The starting design is a 92-residue minibinder against a mitomycin resistance protein from the Terrabacteria group, and it sits with its β-strands laid across a mostly helical face of the target. All structures and binding outcomes here are computational predictions, not measurements.

Target sequence: MHDDNLRQLTTIPNVGPAIARRLLRLGITSPAGLRDQDPEDLFVRCSLLAGHPEDPCLLDTLRAAVDVANGEPPRPWWHYSRERKLSRI

Starting binder sequence: SRKEYEVSYADGGGTVRVRAVLDRVGDRLSVTIYDADTNRELLAVVADISNLPPDNVLSLSTFSLNGEEYRAYYIRPSDEIQVARVPRRKSQ

A model of the two together, with the target as the first chain:
């Protein structure tokens, strides 16, 4: 059972059960497991497993989660959405 | 088992084509990536997949092609190699 892993992962801001399950599939079992991860890499791996590109909001959530795991203060969620849209050009 | 095939990746920055050689014996995975046009070796990596869950994707090493950086991935559910461009990020 991965119930304890899901419980720990859902303590991460904006990470609900669906995103927590994606992290578990990638072998990330706790918030500490996100330290020094590359959120773009995590997003690509999720998309490859899904067989299609994941929702861009997943990338926003992963970037926020990795930043917090690396010790950065939480930022407004729209910061990550805006940063992503500016980099698309 | 040994597979060899062409892999393509495309995004707004263009298309890249590589030839992937995937050789898996049990939990030992050998991957070699070649430029599809020149046959230059871009990447050669060996990985242990004994701890990779059957539903998972393993991130392999990166390589450079045409001034861009790419990462190779092993997709265990389909036993395939894919590549994706590594986005450039400005450092602080």
């Amino acid at each position: 059972m991965h119930d304890d892993n899901l419980r720990q992962l859902t303590t991460i801001p904006n990470v609900g059960p669906a995103i927590a399950r994606r992290l578990l599939r990638l072998g990330i079992t706790s918030p500490a497991g996100l330290r020094d991860q590359d959120p773009e890499d995590l997003f690509v791996r999720c998309s490859l497993l899904a067989g299609h590109p994941e929702d861009p909001c997943l990338l926003d959530t992963l970037r926020a989660a990795v930043d917090v795991a690396n010790g950065e203060p939480p930022r407004p969620w729209w910061h990550y959405s805006r940063e992503r849209k500016l980099s698309r050009i | 088992s040994r597979k060899e095939y062409e892999v393509s990746y495309a995004d707004g920055g263009g298309t890249v084509r590589v030839r992937a050689v995937l050789d898996r014996v049990g939990d030992r995975l050998s991957v070699t990536i070649y430029d599809a046009d020149t046959n230059r070796e871009l990447l050669a990596v060996v990985a242990d997949i004994s701890n990779l869950p059957p539903d998972n994707v393993l991130s392999l090493s990166t390589f450079s092609l045409n001034g861009e950086e790419y990462r190779a991935y092993y997709i265990r559910p389909s036993d395939e190699i894919q590549v994706a461009r590594v986005p450039r990020r400005k450092s602080q």

At the centre, binder Val57, Tyr73, Ile75, Pro77, Gln82 and Ala84 cover a patch formed by target Val44, Arg45, Leu48 and Leu49. Binder Ser59 and Tyr73 hydrogen-bond to target Asp41, while binder Arg71 forms salt bridges with Asp38 and Asp41. At one edge, binder Asn56 meets target Arg25 and Leu26. At the other, binder Arg89 pairs with target Glu40 but also lies near the like charge of Arg63. Each design below is made from the running best and compared with it.

The first mutation, p.Lys90Tyr, replaces a loop lysine near the binder's C-terminus that has no lasting contact with the target. The design ranks about the same, and the starting sequence remains the running best. Tyrosine finds no partner either, which probably explains why trading a charge for a ring matters so little.

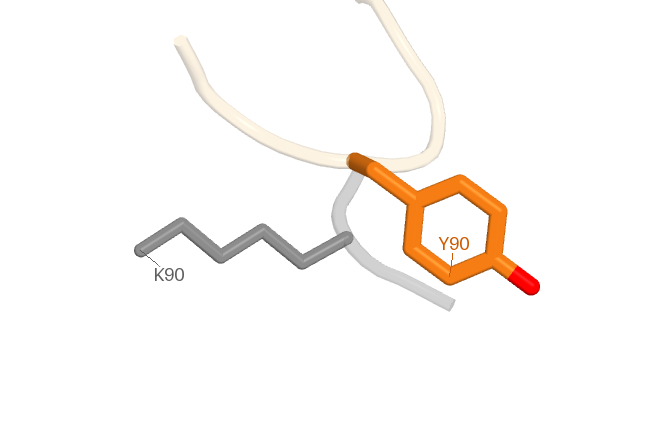
Binder p.Lys90Tyr, with no target residue near enough to draw; close-ups show the old side chain in gray, the new one in orange and target residues in blue. Only one of the repeated predictions is pictured each time, with dashes for its possible hydrogen bonds; only those that persist from model to model count as bonds in the text.

In p.Val57Tyr, a large aromatic replaces a strand valine that nestles against target Arg45, Leu48 and Leu49 and hydrogen-bonds to Arg45 through its backbone. This design is expected to be a weaker binder and is dropped. The model cannot place it reliably, so its contacts are unknown, but a plausible reading is that a space suited to valine has no room for the ring.

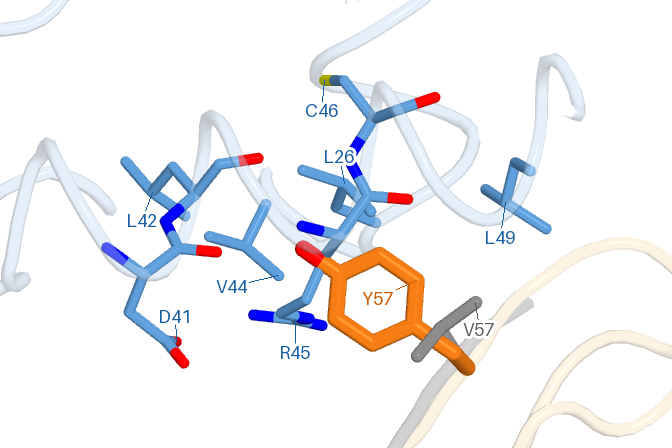
Binder p.Val57Tyr laid onto the earlier pose, near target Leu26, Asp41, Arg45 and Leu49.

Binder Pro87, in the C-terminal loop, only grazes target Glu40, and p.Pro87Lys makes it flexible and positively charged. The mutation is predicted to be helpful and enters the running best. Lys87 itself still only brushes Glu40. The difference appears at binder Arg89, which gives up its salt bridge to Glu40, forms others with target Asp67 and Glu83, and rests against Arg63. Removing the proline may free the tail to reach these acids, and the added charge may suit their neighbourhood.

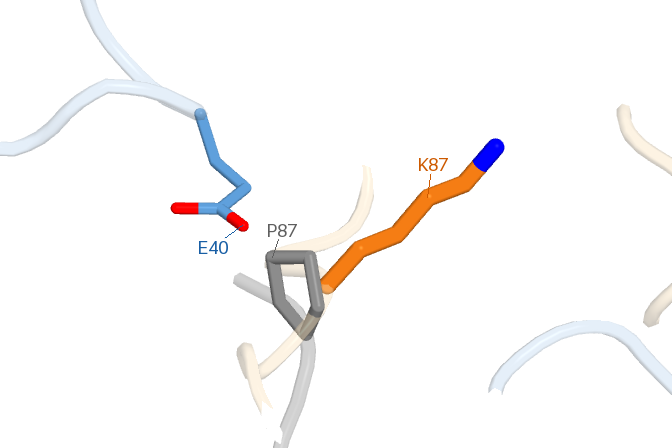
Binder p.Pro87Lys beside target Glu40.

Next, p.Ser59Thr adds a methyl group to the strand serine that hydrogen-bonds to target Asp41. The result ranks worse, so serine stays. Thr59 keeps the hydrogen bond and also presses against Asp41. The contacts show no obvious defect, though a branched side chain may be awkward so close to the carboxylate.

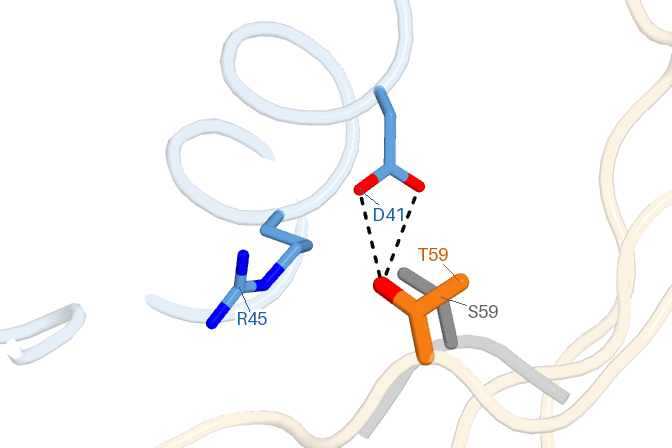
Binder p.Ser59Thr with target Asp41 and Arg45.

In the running best, binder Asn56 hydrogen-bonds from its loop to the backbone of target Arg25 and Leu26, lies against Leu26 and also hydrogen-bonds to Arg45. The mutation p.Asn56Glu makes it longer and acidic. By the model, this design is far less likely to bind, and it is discarded. No dependable pose emerges. Glutamate cannot donate hydrogen bonds as the amide does, and here it puts a second negative charge directly beside binder Asp55; either could unsettle the loop.

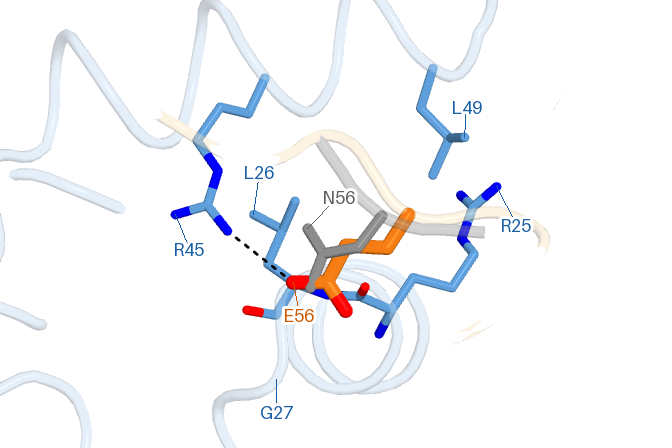
Binder p.Asn56Glu among target Arg25, Leu26, Gly27, Arg45 and Leu49.

The pair p.Asn56Glu + p.Lys90Tyr changes the same asparagine, with its bonds to target Arg25, Leu26 and Arg45, along with a lysine that now just skims target Glu83. It ranks far worse and is not kept. Again the complex cannot be modelled with confidence. The distant tyrosine apparently does nothing to offset the glutamate.

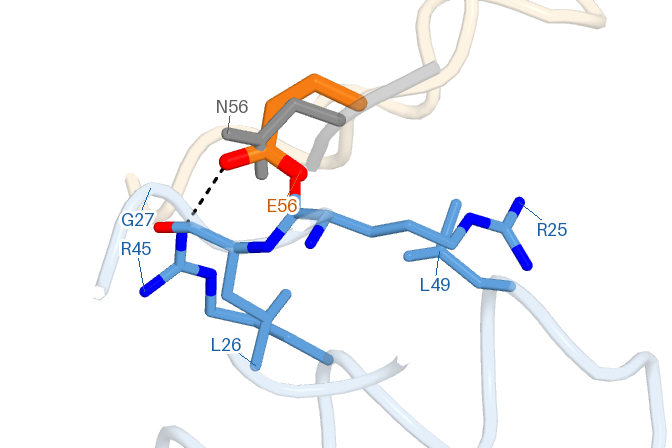
The p.Asn56Glu site of the double mutant, with target Arg25, Leu26, Gly27, Arg45 and Leu49.

With p.Asp55Val + p.Asn56Glu, the hydrogen-bonding asparagine changes together with its neighbour, an aspartate that makes only glancing contact with target Arg25 and Leu49. This design is expected to be a stronger binder, and both mutations join Lys87 in the running best. Val55 rests on target Leu26, while Glu56 lies along Arg25, making a salt bridge and a backbone-to-backbone hydrogen bond with it. Binder Ser59 gains a hydrogen bond to target Arg45, and binder Pro77 leaves Leu49.

The effect of Glu56 therefore depends on its neighbour. Valine removes the adjacent negative charge and offers a nonpolar surface to the leucine, which may let the loop settle with glutamate facing the arginine. Val55 is not tested alone, so the gain belongs to the pair.

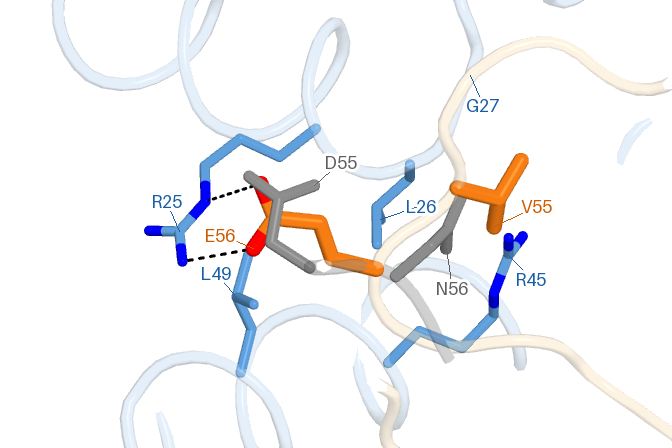
Binder p.Asp55Val + p.Asn56Glu with target Arg25, Leu26, Gly27, Arg45 and Leu49.

Neither loop residue changed in p.Asn51Ser + p.Lys90Tyr has a persistent contact with the target. Together the mutations are predicted to be harmful, and they are left behind. The new side chains also stay clear of the target, but binder Glu56 shifts toward target Leu49, losing its packing and backbone hydrogen bond with Arg25. An indirect change in loop shape is possible, although the effect cannot be assigned to either mutation alone.

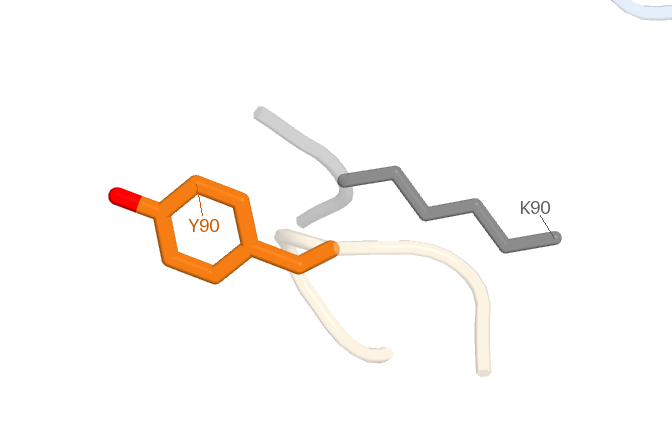
The p.Lys90Tyr site, with the old binder laid onto the new pose and no target residue in drawing range.

Binder Ile75 sits on a strand against target Leu48, and p.Ile75Leu moves the branch point of its side chain. The ranking is essentially unchanged, and isoleucine is retained. Leu75 touches Leu48 only lightly, suggesting that a snug fit at this position is not critical.

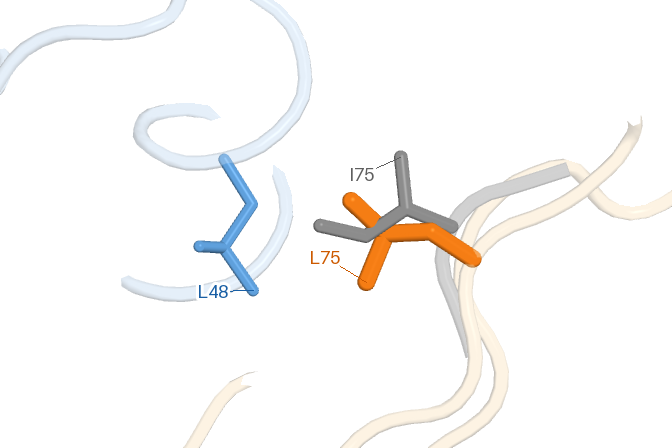
Binder p.Ile75Leu next to target Leu48.

The mutation p.Glu56Ser shortens the residue that holds target Arg25 through packing, a salt bridge and a backbone hydrogen bond. It is predicted to be harmless but no improvement, so Glu56 stays. Serine hydrogen-bonds to the Arg25 backbone and binder Pro53 settles against target Gly27, while binder Val55 and Ile75 lose their contacts with Leu26 and Leu48. The salt bridge thus seems dispensable when the loop has another way to sit.

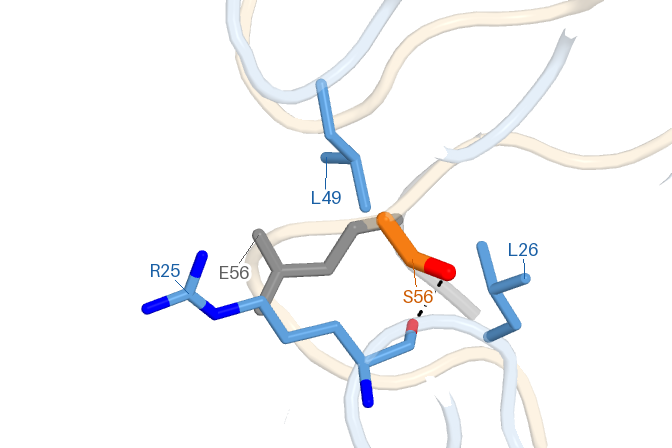
Binder p.Glu56Ser with target Arg25, Leu26 and Leu49.

On the strand that carries Tyr73, p.Arg71Leu replaces the binder arginine that forms a salt bridge with target Asp41. The design is expected to be a much weaker binder and is rejected. The model finds no trustworthy placement for it. Leucine is shorter and has no charge to offer Asp41 or nearby Asp38, so the likely cause is the loss of an electrostatic anchor.

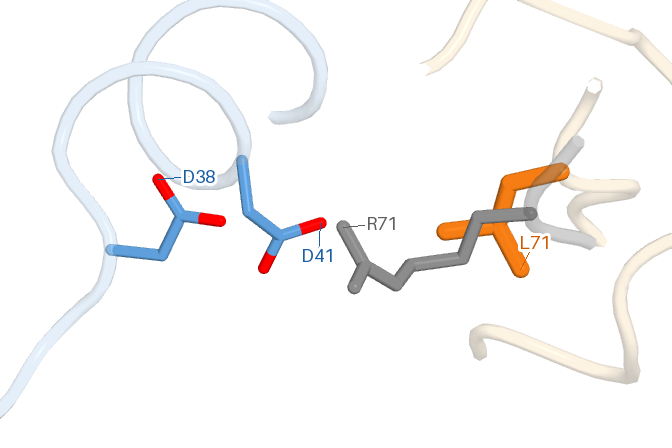
Binder p.Arg71Leu opposite target Asp38 and Asp41.

In p.Val57Phe, a purely hydrophobic ring replaces the valine seated among target Arg45, Leu48 and Leu49. This ranks far worse, and valine is kept. As with tyrosine, the pose is too uncertain to interpret. Since both rings fare poorly, bulk is a likelier problem than the tyrosine hydroxyl, and it may also disrupt the backbone hydrogen bond to Arg45.

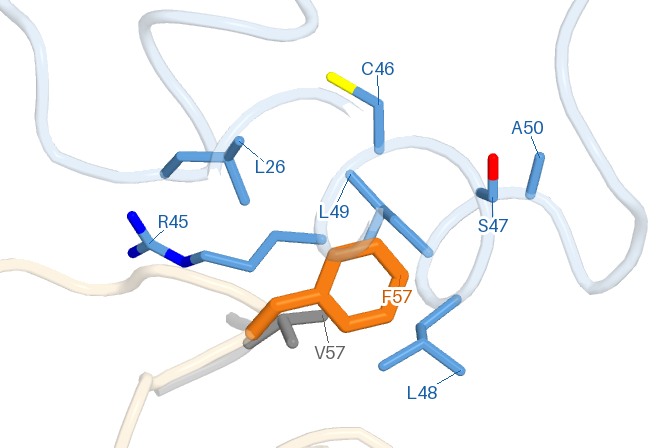
Binder p.Val57Phe laid onto the earlier pose, near target Leu26, Arg45, Leu48 and Leu49.

The mutation p.Glu56Lys reverses the charge of the binder residue paired with target Arg25. The model rates the design less likely to bind, and it is not carried forward. Lys56 lies against target Leu49, with none of the former Arg25 contacts. Binder Ser59 loses its hydrogen bond to Arg45, while binder Arg71 leans on Asp41. Given that neutral serine is tolerated, repulsion from Arg25 or the loss of the backbone bond is a better explanation than the missing salt bridge.

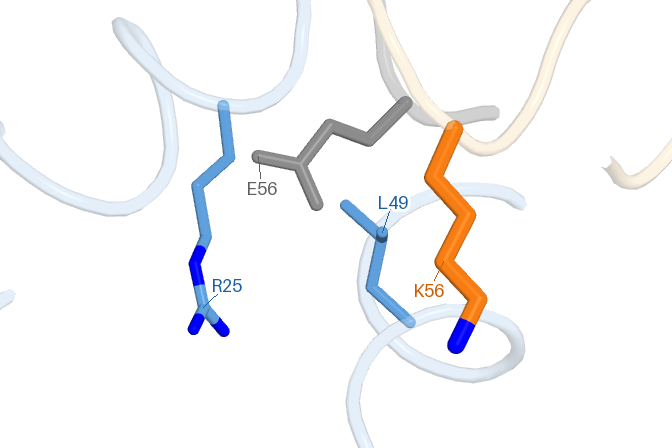
Binder p.Glu56Lys with target Arg25 and Leu49.

The design p.Leu52Val + p.Lys90Tyr alters two binder loop residues that have no regular contact with the target. It ranks about level with the running best, which stands. Neither replacement engages the target. Elsewhere, binder Val57 gains contact with target Leu26 and Ser59 loses its hydrogen bond to Arg45, changes that may offset each other.

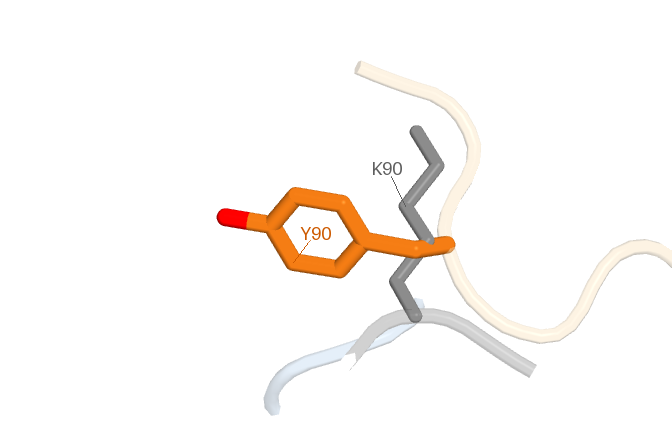
The p.Lys90Tyr site of this double mutant, with no target residue close enough to show.

Two aromatics enter the binder loop in p.Pro54Tyr + p.Glu56Tyr, replacing a proline that skims target Leu24 and Arg25 and the glutamate bound to Arg25. A weaker binder is expected from this pair, which is set aside. Tyr54 makes no lasting contact. Tyr56 lies on target Leu26 and hydrogen-bonds to its backbone and to Arg45, but the Arg25 interactions are gone, as is the contact between binder Val55 and Leu26. The ring may displace the valine, although the loss of proline could also contribute.

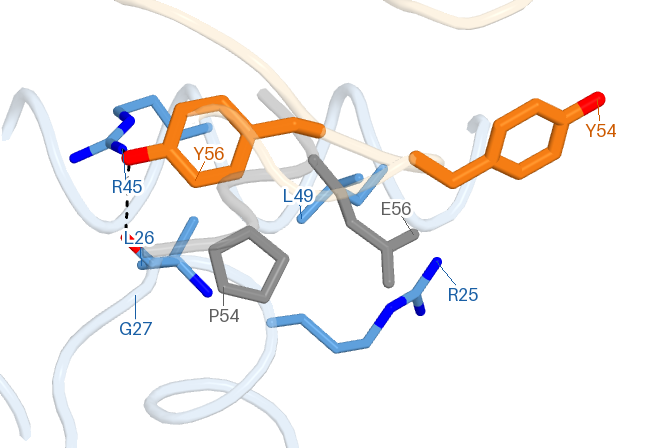
Binder p.Pro54Tyr + p.Glu56Tyr with target Arg25, Leu26, Gly27, Arg45 and Leu49.

On its own, p.Leu52Val shortens a binder loop residue that does not engage the target. The design ranks better and becomes the running best. Val52 also stays off the interface, but binder Val57 again gains contact with target Leu26, so the smaller side chain may help the loop seat itself. The contacts do not clearly explain why the benefit is absent alongside Tyr90, which was neutral in the starting design.

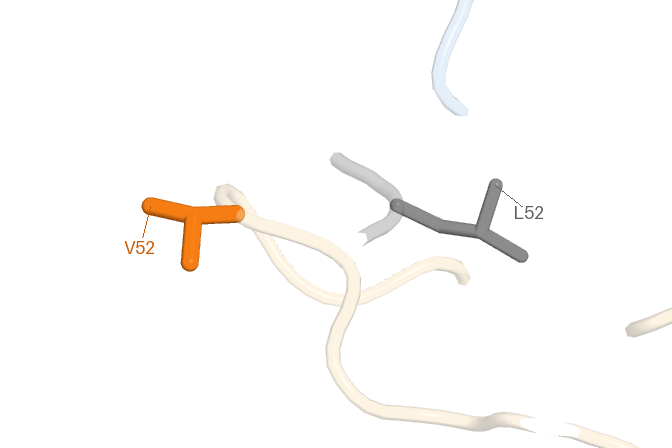
Binder p.Leu52Val, with the old binder laid onto the new pose and no target residue near enough to draw.

Binder Pro54 makes only marginal contact with target Arg25, and p.Pro54Arg puts a long, positive side chain in its place. The predicted effect is neutral, and proline remains. Arg54 is just as peripheral, probably leaving its charge in solvent.

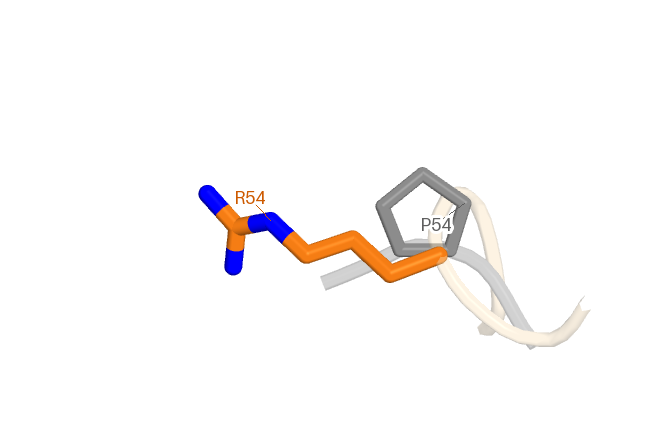
Binder p.Pro54Arg, with no target residue in drawing range.

The mutation p.Arg89Trp replaces the tail arginine that lies against target Glu40 and Arg63 and forms salt bridges with Asp67 and Glu83. By the model, binding is about as likely as before, so Arg89 stays. Trp89 rests against Arg63 and has no salt bridges. Relief of the like-charge repulsion, together with favorable contact between ring and arginine, may make up for their loss.

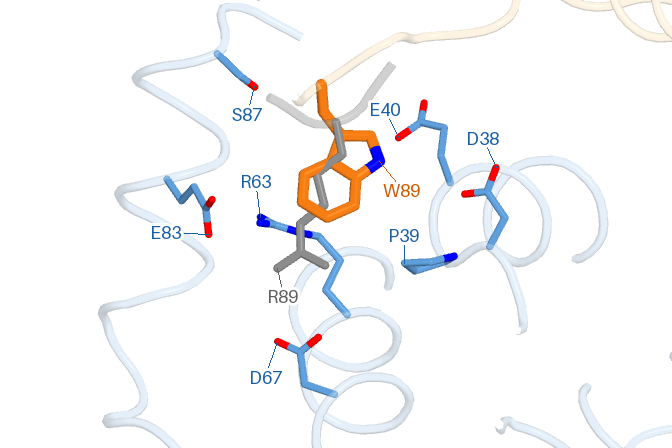
Binder p.Arg89Trp near target Glu40, Arg63, Asp67 and Glu83.

The best design overall carries p.Leu52Val + p.Asp55Val + p.Asn56Glu + p.Pro87Lys. It ranks far better than the start, and its interface is predicted with confidence.

Final binder sequence: SRKEYEVSYADGGGTVRVRAVLDRVGDRLSVTIYDADTNRELLAVVADISNVPPVEVLSLSTFSLNGEEYRAYYIRPSDEIQVARVKRRKSQ

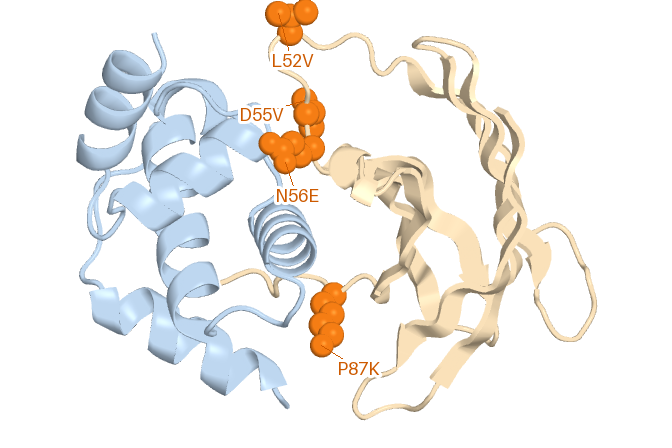
The final complex, with the target in pale blue, the binder in pale orange and the side chains that differ from the start as orange spheres.

Against this target, the predictions favor a compact hydrophobic residue at binder position 57, where valine meets target Leu26, Arg45, Leu48 and Leu49. Around target Asp41 they favor a positive Arg71 and a small Ser59 hydroxyl. Binder Tyr73 spans Asp41, Val44, Arg45 and Leu48, and Gln82 also meets Leu48, though neither is varied here. Position 75 accepts isoleucine or leucine.

At the target's Arg25 and Leu26 edge, the model prefers binder Val55 with a residue at 56 that can bond to the Arg25 backbone, either glutamate or serine, supported by valine at 52. In the tail it prefers lysine to proline at 87 and accepts arginine or tryptophan at 89. The changes it disfavors are an aromatic at 57, leucine at 71, threonine at 59, lysine at 56, tyrosines at 54 and 56 together, Ser51 with Tyr90, and Glu56 while Asp55 is still beside it.